Nanobody edits against a Coprococcus rhodanese-like protein

The target is a rhodanese-like domain-containing protein from Coprococcus, possibly a single domain of it, and the binder is a 126-residue nanobody. Numbering is sequential along each chain, with no antibody scheme. All structures and binding effects here come from computation rather than experiment.

Target sequence: MAFQLISAREAESLMDHWEYVVIDLRNDRDYRKGHMQGALNLPYEFLDHYIEKLPKSRRYILYCSHGGASMLAGRRMSEQGLDVLSISGGILSYRGRLFV

Starting binder: QVQLQESGGGLVQAGGSLTLSCAVSGLTFPITGMGWFRQAPGKEREFVAAIILQVDLTYYTDSVKGRFTISRDNAKNTVFLQMNSLKPEDTAVYYCAARTRPSWPFGEEEERYDYWGQGTQVTVSS

In silico complex, binder last:
Amino acid sequence: MAFQLISAREAESLMDHWEYVVIDLRNDRDYRKGHMQGALNLPYEFLDHYIEKLPKSRRYILYCSHGGASMLAGRRMSEQGLDVLSISGGILSYRGRLFV
Amino acid sequence: QVQLQESGGGLVQAGGSLTLSCAVSGLTFPITGMGWFRQAPGKEREFVAAIILQVDLTYYTDSVKGRFTISRDNAKNTVFLQMNSLKPEDTAVYYCAARTRPSWPFGEEEERYDYWGQGTQVTVSS
């Protein structure tokens, strides 16, 4: 299945909904400096360790810094049957409040 | 103020089972991860198990894999540790801990846990 690209603005409108899980694919240091509200920090480099454990009943909004890693992760997660949205332009395109 | 309360500890024979519970109260903000740690007499506290609540991702120290299961009750902010096939080596005070920021992968770093319970004694006799 294909995954979808969304804008940061579209992600902001979705991320308050119960079925969405926001995943920050950046390293722990970048996550601690500021992340989107409620984001789980699941770094891309560890994708092979967690991808099979993610529940298929949830929907995922992925981001990294610029969007590259989240596109790669999104393809792999979608191939595993996960419902995935990737933020085009990453967190650097996001203009909302960041949390620490 | 946030409080964690463990229950379910006690004395059990080797090969037996116990279920520990950890109830969280006093929350004014969401917690995102919970873990269990244990401290045997004369030893440093060690990681046992953790769960990331949003996705139910679970982690275990090697010595308990296959025997212990961490789970949660969405309705009550309660986390459980099901302990099966208990061994005398599992004797320890068990602590639950909660964290507000989820980061992968781990359960081992105590400093990432913001809130701690007072502990419950588990004693496994031979």

The site centres on a target strand formed by Leu40, Asn41 and Leu42. Around it lie Val21 in another strand, helical Asp28, Tyr31, Arg32, His49, Tyr50 and Lys53, and loop residues including Ala39, Phe46, Pro55 and Arg58. At the start, the binder's CDR2 covers the area around Leu40 and Pro55, while CDR3 pairs backbones with Asn41 and reaches Asp28. Each step edits the parent sequence, the best design so far, and is compared with it.

Step 1. With proline 105 to valine in CDR3, the binder is predicted to bind the target better. The proline has no stable contact, and the valine only grazes target Asn41 and Pro43, while binder Leu57 gains packing on target Tyr50. Removing the proline ring may let the loop settle more comfortably. This variant becomes the parent sequence.

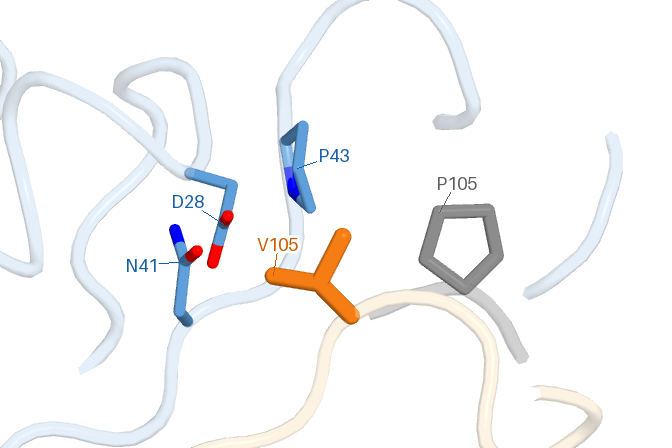
Proline 105 to valine near target Asp28, Asn41 and Pro43, with the old binder laid onto the new pose, the old side chain gray, the new one orange and target residues blue. Each close-up shows one of several predicted models, with close polar atoms joined by dashes; the text follows the consensus of the predictions, so the two can differ.

Step 2. Relative to the parent sequence, glutamine 54 to leucine in CDR2 with serine 103 to threonine in CDR3 makes the predicted interaction weaker. Position 54 loses its backbone hydrogen bond to target Arg58, and position 103 goes from packing on target Asn41 to brushing it. Binder Phe106 gains contact with target His49, apparently too little to compensate. Neither edit is kept.

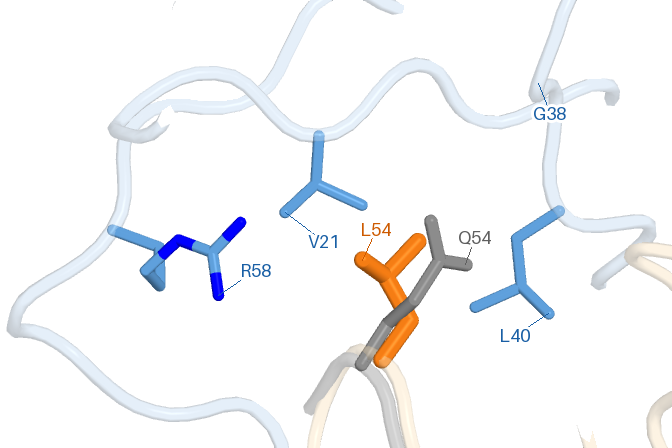
Glutamine 54 to leucine, with target Val21, Gly38, Leu40 and Arg58.

Step 3. For glutamine 54 to glycine with tryptophan 104 to isoleucine in CDR3, the model expects binding to fall sharply. In the parent sequence, these residues bond to target Arg58 and rest on target Leu42, respectively. The variant has no reliable placement, so its contacts cannot be read, and both edits are dropped.

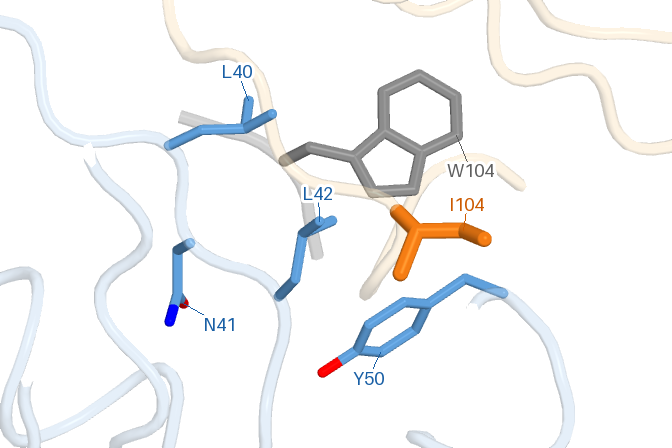
Tryptophan 104 to isoleucine, laid onto the earlier design's pose, with target Leu40, Asn41, Leu42 and Tyr50.

Step 4. Isoleucine 31 to valine in CDR1 with proline 102 to asparagine in CDR3 brings a large predicted affinity gain. Position 31 stays out of steady contact. Where Pro102 only skims the target, Asn102 hydrogen-bonds to the backbone of Ala39, packs on Leu40 and pairs backbones with Asn41. Asparagine offers hydrogen-bond donors that proline lacks, which plausibly suits this exposed backbone, though neither edit is tried alone.

Elsewhere, binder Ser103 bonds to target Asp28, binder Phe106 packs on target His49, and binder Arg101 lies against target Arg32. A like-charge approach of binder Arg112 to that same arginine disappears. Both edits enter the parent sequence.

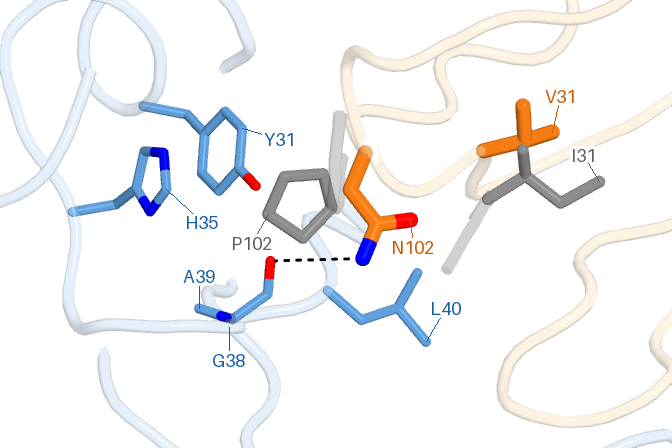
Proline 102 to asparagine and isoleucine 31 to valine, with target Tyr31, His35, Gly38, Ala39 and Leu40.

Step 5. Our model suggests that glutamine 54 to asparagine greatly hinders recognition of the target. The shorter amide keeps the backbone bond to target Arg58 and even adds another hydrogen bond to it, while binder Arg101 leaves target Arg32. The local contacts do not explain so large a loss. Gln54 stays.

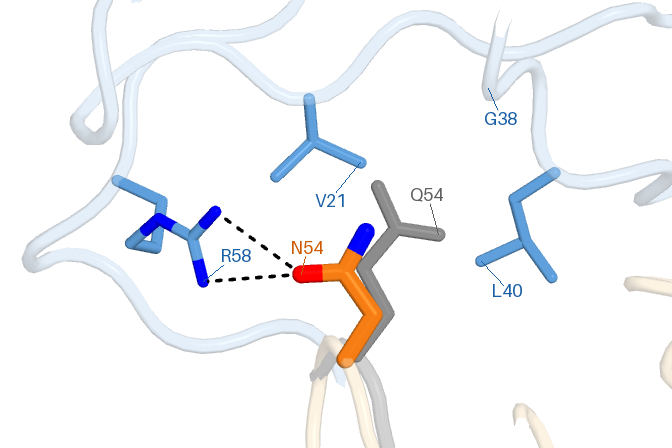
Glutamine 54 to asparagine, with target Val21, Gly38, Leu40 and Arg58.

Step 6. Carrying isoleucine 52 to leucine and glutamine 54 to asparagine, both in CDR2, the binder is expected to attach much less firmly. Leu52 still packs on target Leu40, but Asn54 only grazes target Arg58. In CDR3, Asn102 gains a backbone bond to target Tyr31, while Ser103 loses target Asp28 and Tyr31 and Phe106 loses target Tyr50. The pair is discarded.

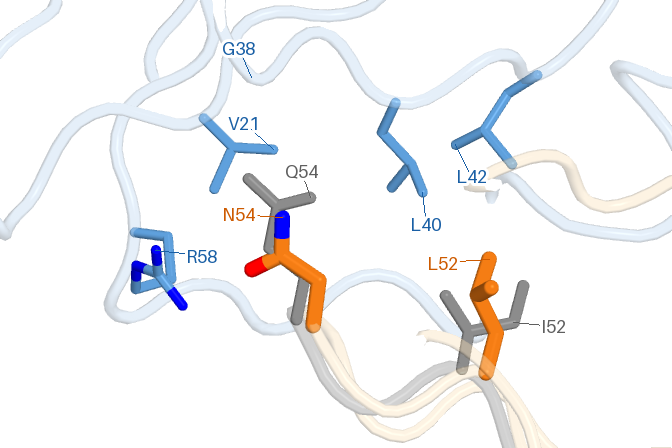
Glutamine 54 to asparagine and isoleucine 52 to leucine, with target Val21, Gly38, Leu40, Leu42 and Arg58.

Step 7. The variant with isoleucine 52 to leucine alone is predicted to bind far worse. Packing on target Leu40 fades to a light touch, despite new bonds from binder Asn102 to target Tyr31 and Gly38. The two side chains are equally large, so branching may matter, although leucine does manage to pack in step 6. Ile52 stays.

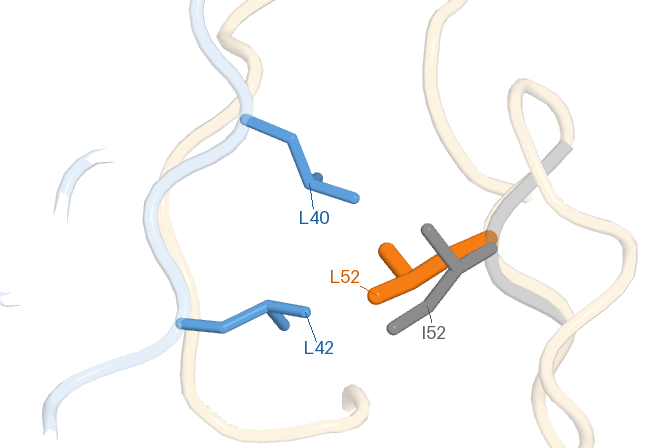
Isoleucine 52 to leucine, with target Leu40 and Leu42.

Step 8. Relative to the parent sequence, tyrosine 59 to proline in CDR2 makes the modelled interaction much weaker. The tyrosine's slight contact with target Lys53 vanishes, as does the backbone bond from neighbouring Thr58 to that lysine. Binder Arg101 also leaves target Arg32. Proline probably distorts the backbone that positions Thr58, and it is not kept.

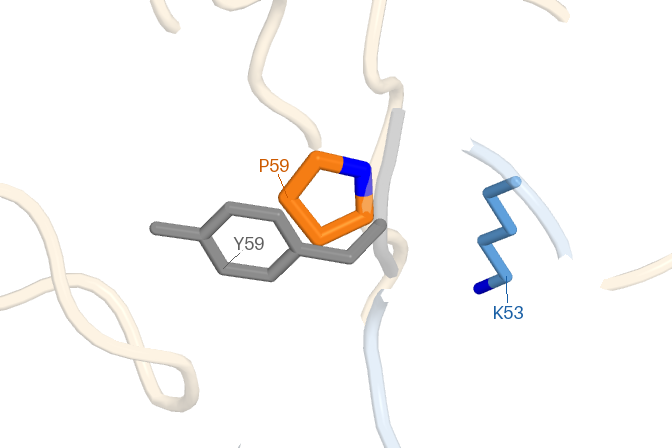
Tyrosine 59 to proline, with target Lys53.

Step 9. For glutamine 54 to asparagine with tryptophan 104 to valine, the model expects binding to drop steeply. Asn54 bonds to target Arg58 as in step 5, and Val104 preserves both the backbone pairing with target Asn41 and the packing on Leu42. These contacts leave the drop unexplained, though Asn54 alone already carries a large penalty. The parent sequence is unchanged.

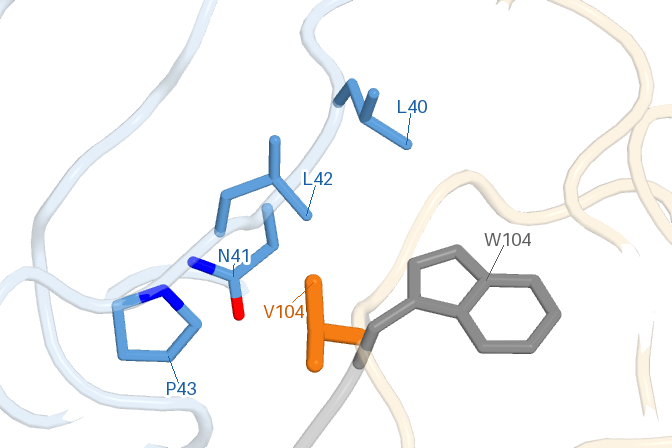
Tryptophan 104 to valine, with target Leu40, Asn41, Leu42 and Pro43.

Step 10. Glycine 107 to leucine in CDR3 is predicted to leave affinity about the same. Neither residue holds a steady target contact. Binder Arg101 and Asn102 gain contacts with target Tyr31, and Asn102 with Gly38, while binder Ser103 loses target Asp28 and Tyr31 and binder Phe106 loses target Phe46. These shifts may cancel, and the edit is not adopted.

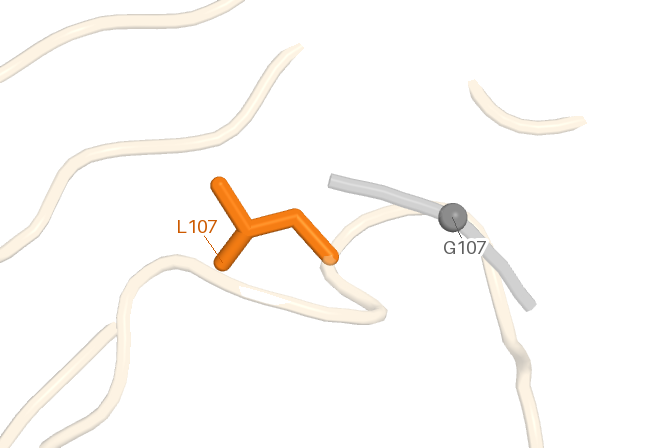
Glycine 107 to leucine, with the old binder laid onto the new pose and no target residue near enough to draw.

Step 11. Our model suggests that tryptophan 104 to valine with glycine 107 to leucine has little effect on recognition of the target. Val104 keeps target Asn41 and Leu42 and adds Tyr50, which Leu107 also brushes. The gains at target Tyr31 and Gly38 recur, but CDR2 loosens: Ile52 and Val55 lose target Leu40, and Leu57 loses target Lys53. This apparent trade is not carried forward.

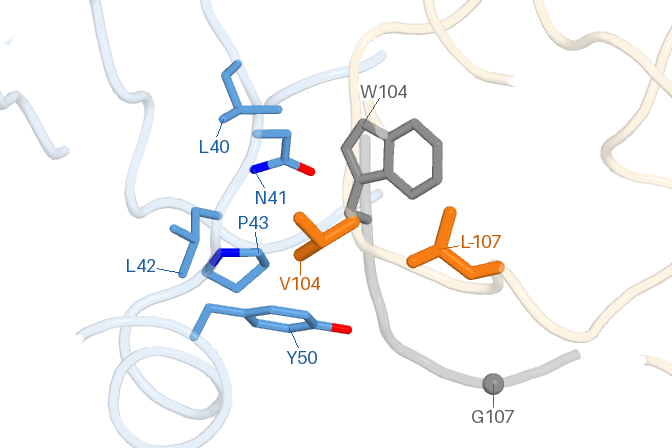
Tryptophan 104 to valine and glycine 107 to leucine, with target Leu40, Asn41, Leu42, Pro43 and Tyr50.

Step 12. Carrying tryptophan 104 to valine alone, the binder is expected to attach far less firmly. Backbone pairing with target Asn41 survives, but packing on Leu42 is lost, as is binder Arg101's contact with target Arg32. Valine seems an unreliable substitute for the broad indole ring, with Leu107 somehow compensating in step 11. Trp104 stays.

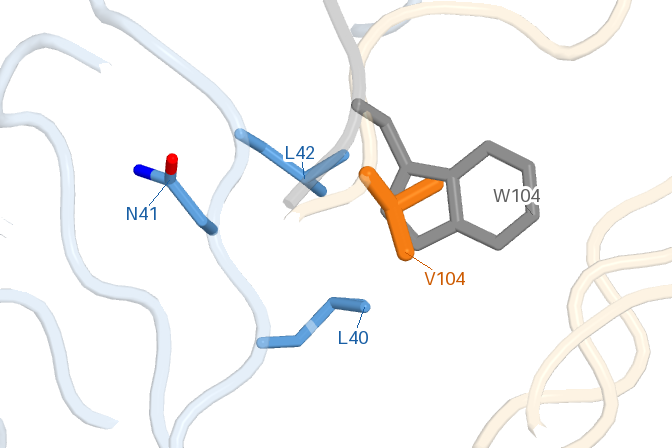
Tryptophan 104 to valine, with target Leu40, Asn41 and Leu42.

Step 13. With threonine 32 to alanine in CDR1 and tryptophan 104 to valine, the binder is predicted to bind much worse. Binder position 32 has no stable contact either way. Val104 packs on target Leu40 and Leu42 and still pairs with Asn41, so merely touching Leu42 appears insufficient. Binder Arg112 also nears target Arg32, a possible repulsion. Neither edit is retained.

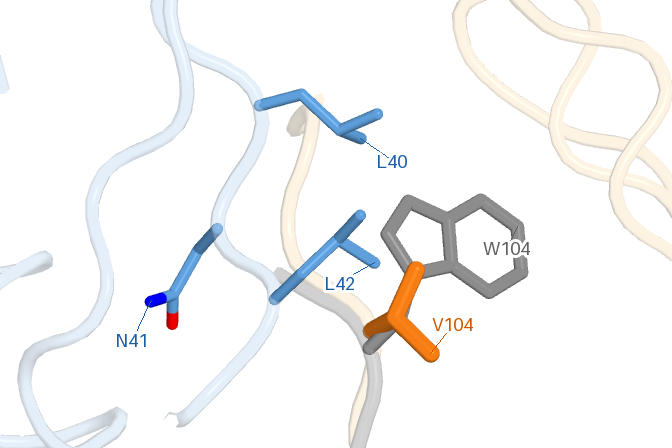
Tryptophan 104 to valine in the variant with alanine 32, with target Leu40, Asn41 and Leu42.

Step 14. Relative to the parent sequence, isoleucine 52 to asparagine with tryptophan 104 to glutamine makes the predicted interaction weaker. Asn52 hardly reaches target Leu40, and Gln104 leaves target Leu42 for Asp28 and Pro43, keeping a backbone bond to Asn41. Binder Val105 takes over the strand pairing and the Leu42 contact, and Gln54 packs on target Leu40, but Ser103 loses its hydrogen bonds. Polar side chains seem ill suited to these leucines, and the pair is dropped.

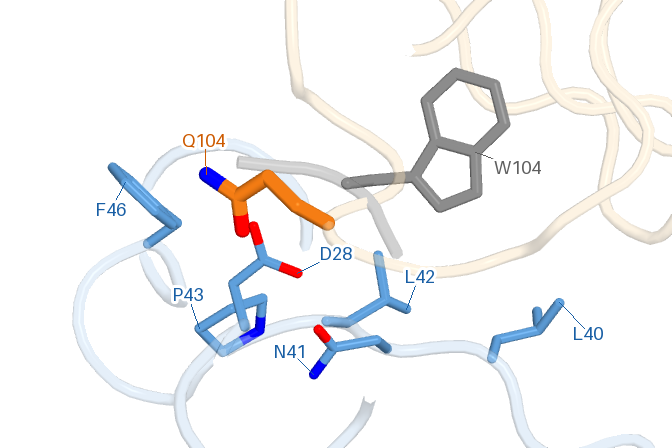
Tryptophan 104 to glutamine, with target Asp28, Leu40, Asn41, Leu42, Pro43 and Phe46.

Step 15. For asparagine 102 to alanine with phenylalanine 106 to glycine, both in CDR3, the model expects binding to fall. Ala102 keeps the backbone pairing with target Asn41 but gives up Ala39 and Leu40. Gly106 abandons the phenyl ring's packing on target Leu42, Phe46, His49 and Tyr50. Binder Leu57 reaches target Leu42, while bonds to target Lys53 and Asp28 break. Either edit could be responsible, and neither is kept.

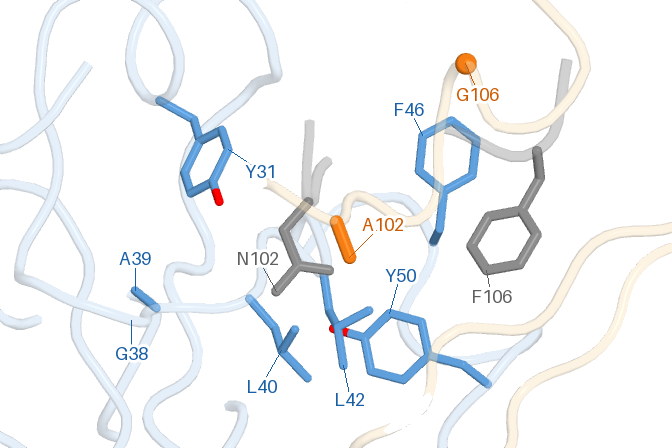
Asparagine 102 to alanine and phenylalanine 106 to glycine, with target Tyr31, Gly38, Ala39, Leu40, Leu42, Phe46 and Tyr50.

Step 16. Serine 103 to threonine brings a large predicted affinity loss. Serine hydrogen-bonds to target Asp28 and Asn41 and packs on Tyr31 and Asn41, whereas threonine keeps only Tyr31. Binder Phe106 loses target Tyr50, and binder Arg112 approaches target Arg32. The extra methyl group may stop the hydroxyl from seating in this polar niche, consistent with step 2. Ser103 stays.

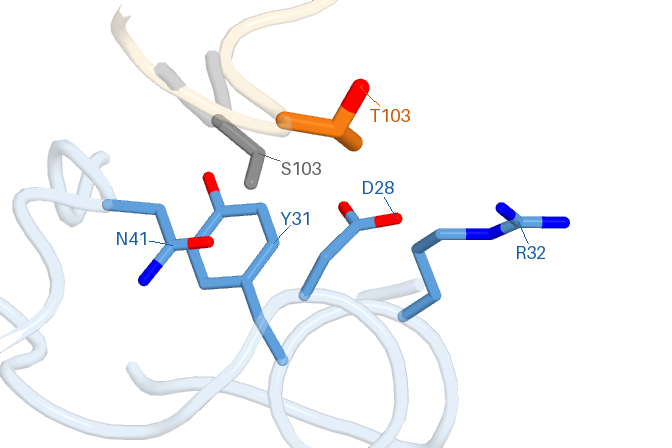
Serine 103 to threonine, with target Asp28, Tyr31, Arg32 and Asn41.

Step 17. Our model suggests that valine 55 to methionine in CDR2 with serine 103 to tyrosine severely hinders recognition of the target. In the parent sequence, Val55 nestles against target Val21, Leu40 and Pro55, and Ser103 bonds to target Asp28 and Asn41. The variant cannot be placed with confidence. Both replacements are larger, so crowding is plausible at either site, and they are discarded.

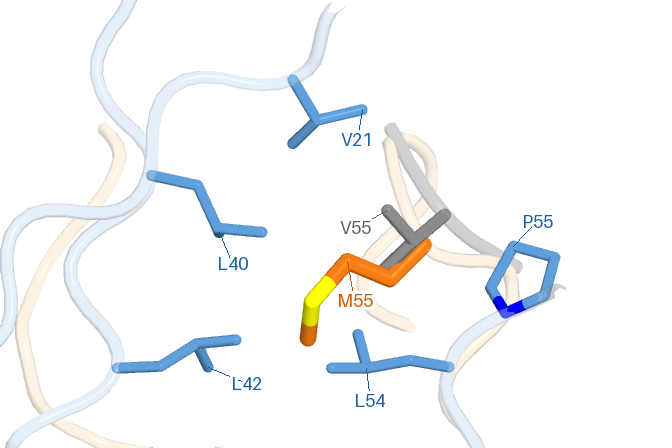
Valine 55 to methionine, laid onto the earlier design's pose, with target Val21, Leu40, Leu42, Leu54 and Pro55.

The best design overall is the one from step 4, carrying isoleucine 31 to valine, proline 102 to asparagine and proline 105 to valine. It is predicted to bind far better than the starting binder, and its interface is modelled with confidence.

Final binder: QVQLQESGGGLVQAGGSLTLSCAVSGLTFPVTGMGWFRQAPGKEREFVAAIILQVDLTYYTDSVKGRFTISRDNAKNTVFLQMNSLKPEDTAVYYCAARTRNSWVFGEEEERYDYWGQGTQVTVSS

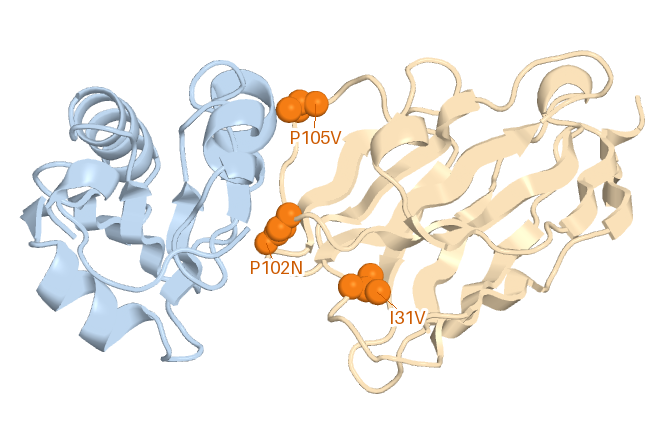
The whole final complex, with the target pale blue, the binder pale orange and the side chains that differ from the start as orange spheres.

Against this target, the predictions favor a CDR3 that pairs its backbone with target Asn41 through positions 102 and 104. Asparagine at 102 also bonds to the backbone of target Ala39, and a small serine at 103 bridges target Asp28 and Asn41, with binder Arg112 forming a salt bridge to Asp28. Nonpolar side chains follow: Trp104 on target Leu42, Val105 on target Phe46, and Phe106 across target Leu42, Phe46, His49 and Tyr50. In CDR2, the predictions favor beta-branched Ile52 and Val55 around target Leu40, Leu57 against target Tyr50, Lys53 and Leu54, and backbone bonds from Gln54 and Thr58 to target Arg58 and Lys53.

They disfavor proline at 59 or 105, added bulk at 103, and even the conservative leucine at 52 or asparagine at 54. Valine at 104 is tolerated only alongside leucine at 107, and then without predicted gain.